Shaping a nanobody against a RelE/ParE family toxin

The target is a RelE/ParE family toxin from a type II toxin-antitoxin system in Actinomycetota. The binding site combines a helical surface with the neighbouring strands and a loop near the N-terminus.

Target sequence: MNPTDVELHDEIEAWLSRLGQRDWDRVAVIIDRLATSGAAVRMPLSRSLGDGLFELRFTLRQTARRITYRFTKDGRIVLLTTFRKQRGNERHEVARAKRVAAQCAIEYP

The binder is a 121-residue nanobody, which starts as: AVQLQASGGGFVQPGGSLRLSCAASGFKVILWTMGWFRQAPGKEREFVSSITGRDGSTNYADSVKGRFTISRDNSKNTVYLQMNSLRAEDTATYYCAKPRRLLDSTTYGYWGQGTQVTVSS

In silico complex, binder last:
Amino acid sequence: MNPTDVELHDEIEAWLSRLGQRDWDRVAVIIDRLATSGAAVRMPLSRSLGDGLFELRFTLRQTARRITYRFTKDGRIVLLTTFRKQRGNERHEVARAKRVAAQCAIEYP
Amino acid sequence: AVQLQASGGGFVQPGGSLRLSCAASGFKVILWTMGWFRQAPGKEREFVSSITGRDGSTNYADSVKGRFTISRDNSKNTVYLQMNSLRAEDTATYYCAKPRRLLDSTTYGYWGQGTQVTVSS
Repeated sequence: MNPTDVELHDEIEAWLSRLGQRDWDRVAVIIDRLATSGAAVRMPLSRSLGDGLFELRFTLRQTARRITYRFTKDGRIVLLTTFRKQRGNERHEVARAKRVAAQCAIEYP
Repeated sequence: AVQLQASGGGFVQPGGSLRLSCAASGFKVILWTMGWFRQAPGKEREFVSSITGRDGSTNYADSVKGRFTISRDNSKNTVYLQMNSLRAEDTATYYCAKPRRLLDSTTYGYWGQGTQVTVSS
């Protein structure tokens, strides 16, 4: 299985840069799993959010964490936004991720 | 787009020093393993050194340990290879490279154009 190229939108770069080493290691393993599986990745690790948007689902420091992502036309993965899943915040975060994805798709179809 | 531009090569006498630079754009070097490779004419490309993303751990081929030092400057998004005590067998085109995945330190998918290092009397 050929690994998929991974690109990091500004929000993800900033977030990863702030992580301590152990958290970074854990998140990097999850991103690597996504890259290895590509479009074949499934629940429970990934969920479709519609309109070509997907979310990675995992726990970090005992807190549910999400990273949203999309595929480019040439098959690269672009990680877009991240958030902690909290009571009542999912609708807002998904709407935000869709806006970021739309902007990304204009620059990187 | 990912771009890697290697520079700093040249002619040097045995025992001399050179510093190679790899200027990166399209990604942040602090987050990714970055590698230096070299290829002499008629030989296979070989690993020289790497620096891992985040924690900055380094690795070196046995043939260069103690003589070469990999480092990075995150503010300039640049990786360096300081080459000391150069020998004739170090003559090669030197390439910097980036993997396709964050945790991969062995499979590199993006390559610079390379810079020539020639060690000769």

On the target, the helical part of the site includes E13, L16, W24, I31 and D32, while V6 and L8 lie on a strand and P3 and D5 in the loop. The nanobody meets them with its binding loops, CDR1, CDR2 and CDR3. All structures here, and all verdicts on whether binding rises, falls or holds, are computed rather than measured.

Trial 1. As long as G53->A/Y110->D is included, the binder is predicted to outbind the starting design. In CDR2, the new methyl group of A53 grazes target W24. In CDR3, Y110 lies against target D5 and hydrogen-bonds to it, whereas D110 has no lasting partner. These contacts do not clearly explain the gain, and both replacements go forward as the running best.

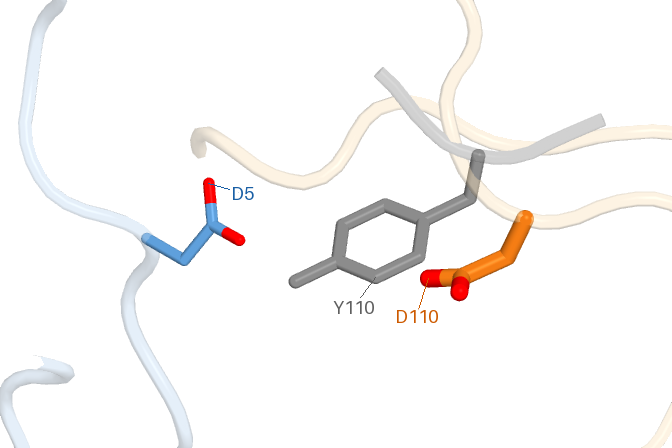
Y110->D beside target D5, with the old side chain in gray, the new one in orange and the target's residues in blue. These views use one predicted model apiece and draw its polar contacts as dashes; the text counts only contacts that most of the models share.

Trial 2. As a result of K28->Y/L102->K, predicted affinity decreases sharply. In the running best, K28 in CDR1 rests against target E13, and L102 in CDR3 sits on target W24 and I31. The variant cannot be placed reliably on the target. Putting a charge on that hydrophobic patch is a plausible cause, though the tyrosine may also contribute.

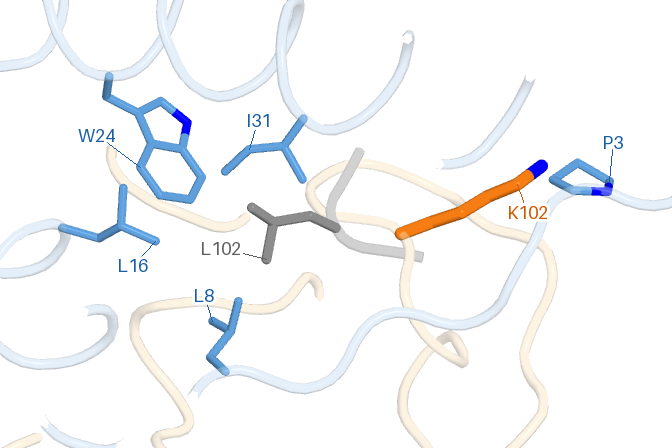
L102->K overlaid on the earlier design's pose, near target L8, L16, W24 and I31.

Trial 3. In the modelled complex, R54->G is an affinity-reducing change. R54 in CDR2 lies along target W24 and hydrogen-bonds to the backbone of target S17 and L19. Glycine only brushes target Q21 and W24, and CDR3 loses some contact with target D5 and T36. Removing the side chain probably uncovers the tryptophan ring and loosens the loop.

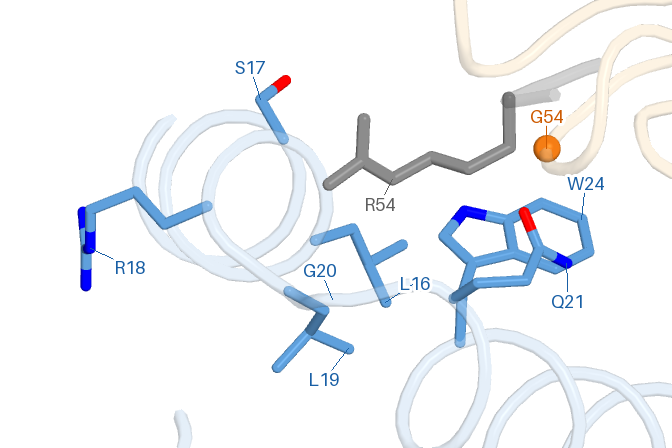
R54->G with target S17, L19, Q21 and W24.

Trial 4. Swapped into the running best, L31->F/L103->G impairs predicted binding. F31 in CDR1 keeps the leucine's contacts with target E13, L16 and W24, and also reaches target L8. In CDR3, L103 covers target A28, V29 and D32, while glycine just skims A28. The lost helix packing is the likelier culprit, but the two replacements are not separated.

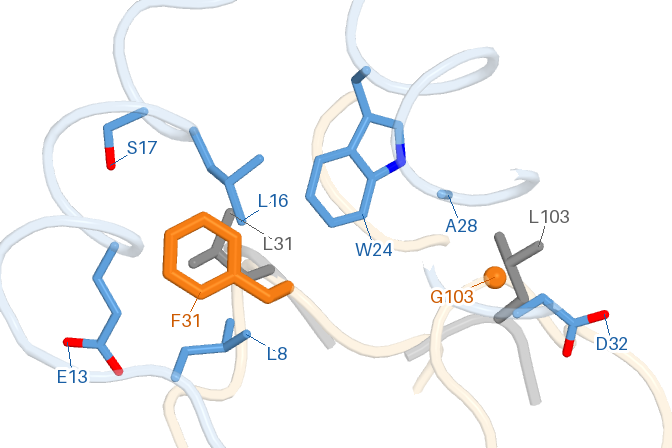
L31->F/L103->G with target L8, E13, L16, W24, A28 and D32.

Trial 5. Predicted affinity after F27->L is reduced. Both side chains at this CDR1 position make only glancing contact with target E13, so the interface offers no clear explanation. The phenylalanine may help hold the loop in shape.

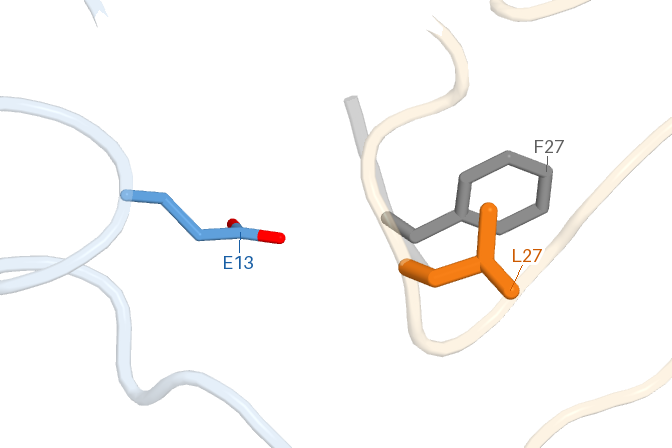
F27->L beside target E13.

Trial 6. With W32->Y/R101->T included, the binder is expected to underperform the running best. Y32 in CDR1 still touches target L8, though with a smaller ring. In CDR3, R101 forms a salt bridge with target D32 and a hydrogen bond with target T36. Threonine gives these up, but nestles against D32 and hydrogen-bonds to it. This trial alone cannot say which replacement is costly.

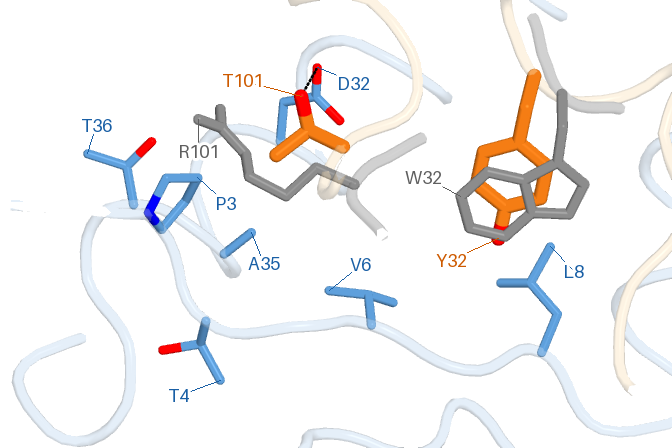
W32->Y/R101->T with target P3, V6, L8, D32 and T36.

Trial 7. As a result of R100->G/L102->Q, computed affinity falls steeply, and no dependable model of the complex emerges. R100 in CDR3 normally leans on target D5 and pairs backbone to backbone with target V6. Glycine may make that pairing too flexible, while glutamine brings a polar amide to target W24 and I31. Either could account for the loss.

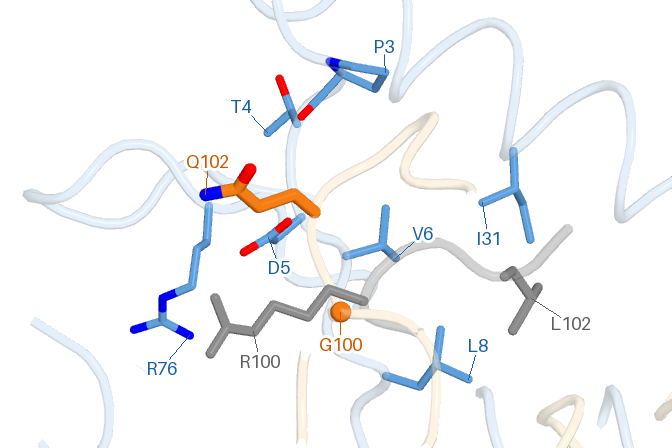
R100->G/L102->Q overlaid on the earlier design's pose, near target D5, V6, L8 and I31.

Trial 8. For the binder in complex with the target, P99->A/D110->Y is predicted to be affinity-neutral. Neither proline nor alanine at CDR3 position 99 engages the target steadily, and the restored tyrosine hardly reaches target D5. This hints that A53 matters more than D110 in trial 1, although the change at 99 clouds the comparison. The running best keeps P99 and D110.

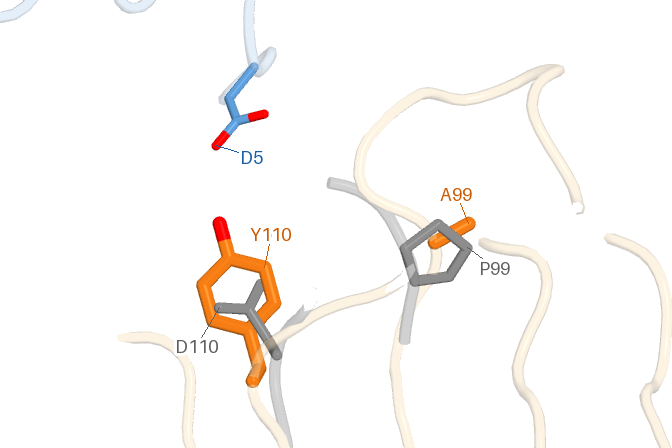
P99->A/D110->Y with target D5.

Trial 9. Swapped into the running best, L102->T weakens modelled binding. The leucine's contacts with target W24 and I31 disappear, as does the backbone hydrogen bond between binder K28 and target E13. Threonine seems too short and polar for this patch, which supports the suspicion about position 102 in trials 2 and 7.

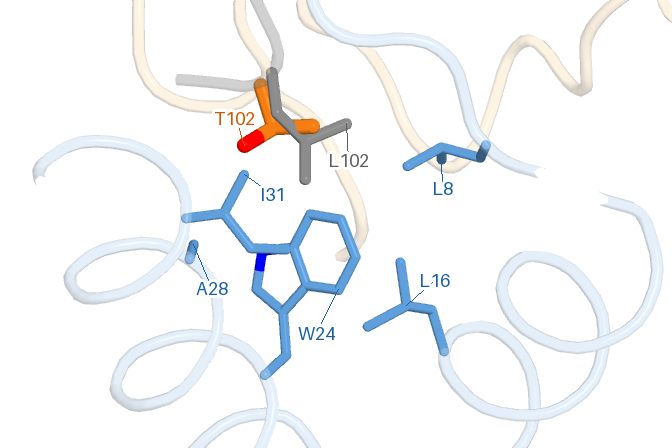
L102->T with target W24, A28 and I31.

Trial 10. Predicted affinity after R101->T is improved, making this the running best. Threonine again trades the salt bridge for a hydrogen bond to target D32, and it fits against target P3, D32 and A35. Binder W32 also gains contact with target V6. A compact polar residue apparently suits this corner better than a long charged one. Since trial 6 differs only by W32->Y, the loss there points to the tyrosine.

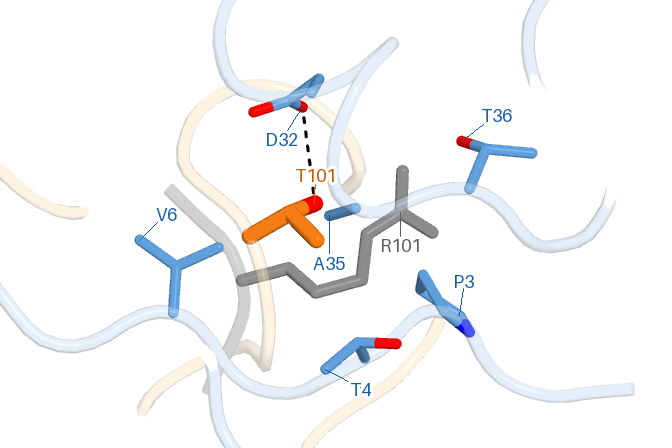
R101->T with target P3, D32, A35 and T36.

Trial 11. With R54->G included, now alongside T101, the binder is predicted to fall far short of the running best. The arginine covers target W24 and here bonds to the backbone of target L16 and L19. Without it, the binder's placement becomes uncertain. As in trial 3, this position appears to need a side chain.

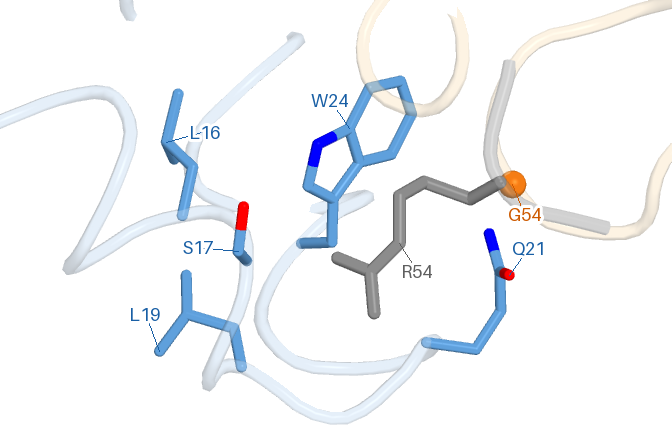
R54->G overlaid on the earlier design's pose, near target L16, L19 and W24.

Trial 12. As a result of L31->K, expected affinity drops heavily, leaving no trustworthy arrangement of the complex. Binder L31 lies against target E13 and L16. Lysine could in principle pair with the glutamate, but the result suggests that nonpolar packing matters more here than an opposite charge.

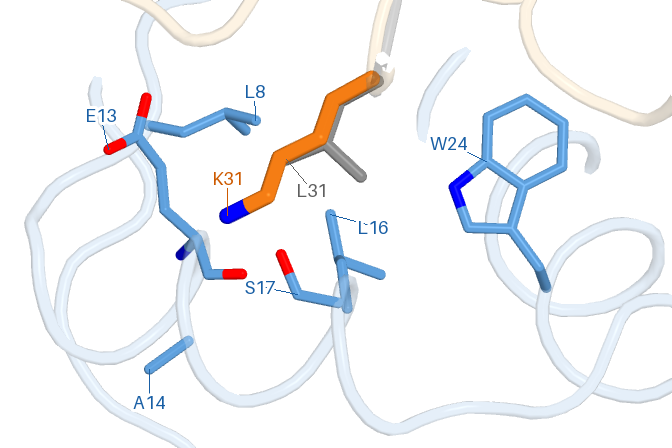
L31->K overlaid on the earlier design's pose, near target E13 and L16.

Trial 13. In the modelled complex, R54->L/T107->N is an affinity-enhancing change, and both replacements join the running best. L54 gives up the arginine's hydrogen bonds to the target backbone but settles against target Q21 and W24. N107 in CDR3 touches target P3, as threonine does, and binder K98 gains a hydrogen bond to the backbone of target V6. Neither replacement can claim the credit alone, but covering W24 looks more important than the arginine's bonds.

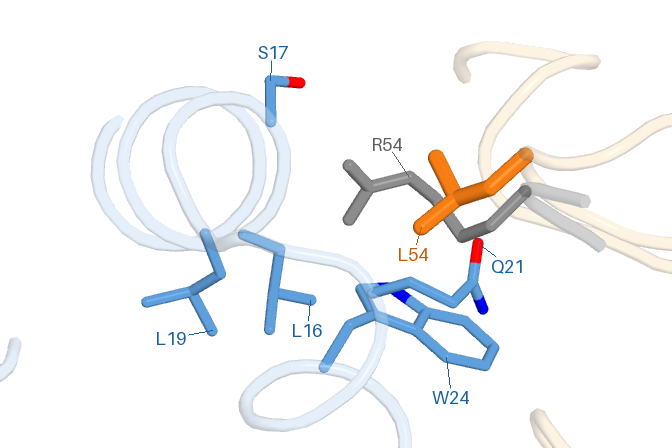
R54->L with target L16, L19, Q21 and W24.

Trial 14. Swapped into the running best, L54->T/D104->W severely impairs predicted binding. T54 still meets target W24 and adds a hydrogen bond to target Q21. In CDR3, D104 makes a backbone hydrogen bond with target D32, whereas W104 finds no stable contact. The bulky ring may distort the loop, though a smaller nonpolar surface at 54 could also hurt.

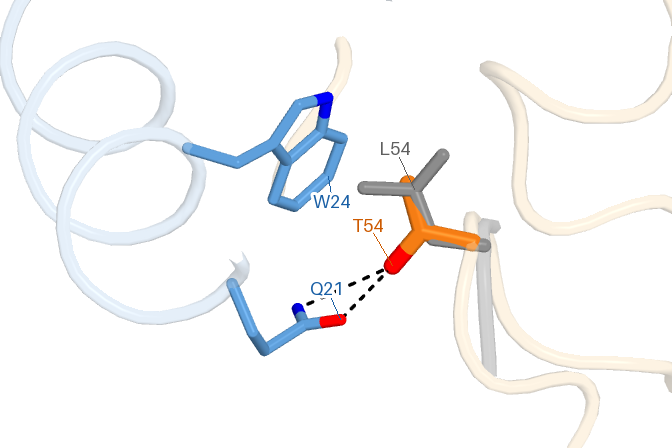
L54->T with target Q21 and W24.

Trial 15. Computed affinity after W32->H is greatly reduced. Binder W32 spans target V6 and L8, while histidine scarcely reaches L8. The hydrogen bonds from binder K28 to target E13 and from binder K98 to target V6 also vanish. Together with the tyrosine result, this suggests that the strand needs tryptophan's broad surface and that a smaller aromatic ring will not do.

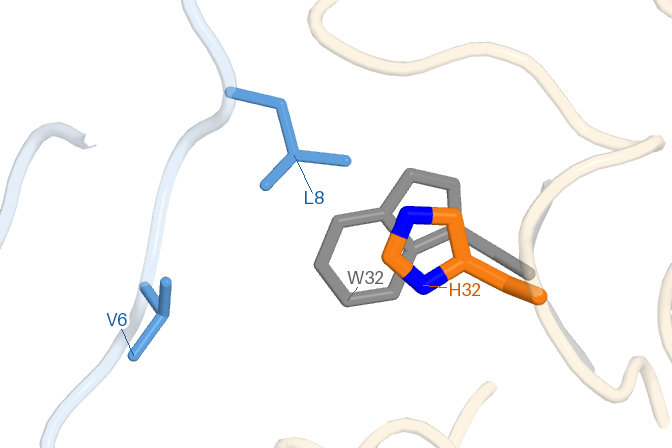
W32->H with target V6 and L8.

Trial 16. As long as L102->V is included, the binder is expected to underperform the running best by a wide margin. Valine still contacts target W24, A28 and I31, but the backbone hydrogen bond to target D32 is lost, and binder T101 slips off target P3. Like threonine, valine is shorter than leucine and branches next to the backbone, so shape probably counts as well as hydrophobicity.

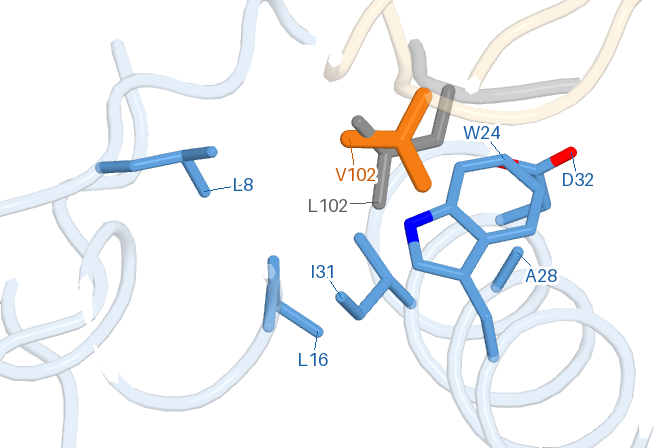
L102->V with target W24, A28, I31 and D32.

The overall best is the design from trial 13. It carries G53->A/R54->L/R101->T/T107->N/Y110->D and is predicted to bind far better than the start, with moderate confidence in the modelled interface.

Final sequence: AVQLQASGGGFVQPGGSLRLSCAASGFKVILWTMGWFRQAPGKEREFVSSITALDGSTNYADSVKGRFTISRDNSKNTVYLQMNSLRAEDTATYYCAKPRTLLDSTNYGDWGQGTQVTVSS

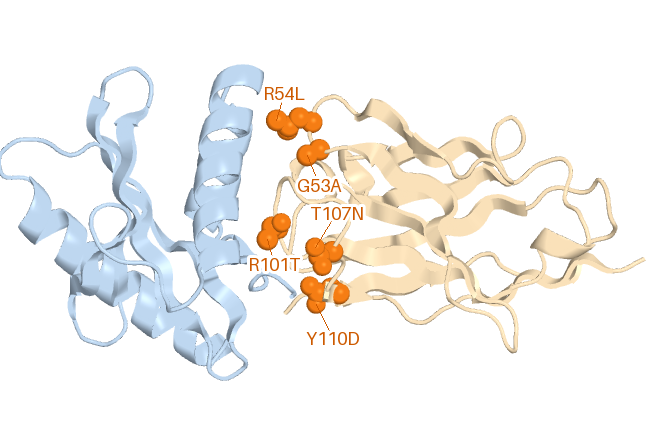
The whole final complex, with the target in pale blue, the binder in pale orange and the side chains that differ from the start as orange spheres.

The predictions favor a binder that covers the target's hydrophobic surface with well-fitting side chains. That means leucine at 102 on target W24, A28 and I31, tryptophan at 32 over target V6 and L8, and a nonpolar residue such as leucine at 31 beside target L16. Binder A53, L54 and L103 complete the packing around target W24, though the support for those choices comes from paired replacements.

Around this core, the predictions favor compact polar contacts. Threonine at 101 and the backbone of binder residues 102 to 104 bond to target D32, while binder K98 and R100 hold the backbone of target V6. Salt bridges join binder R100 to target D5 and binder D110 to target R76, but their individual worth is untested. The changes to avoid are glycine at 54, lysine at 31, smaller rings at 32, and short or polar residues at 102. Binder F27 is also best kept, even though it makes little contact with the target.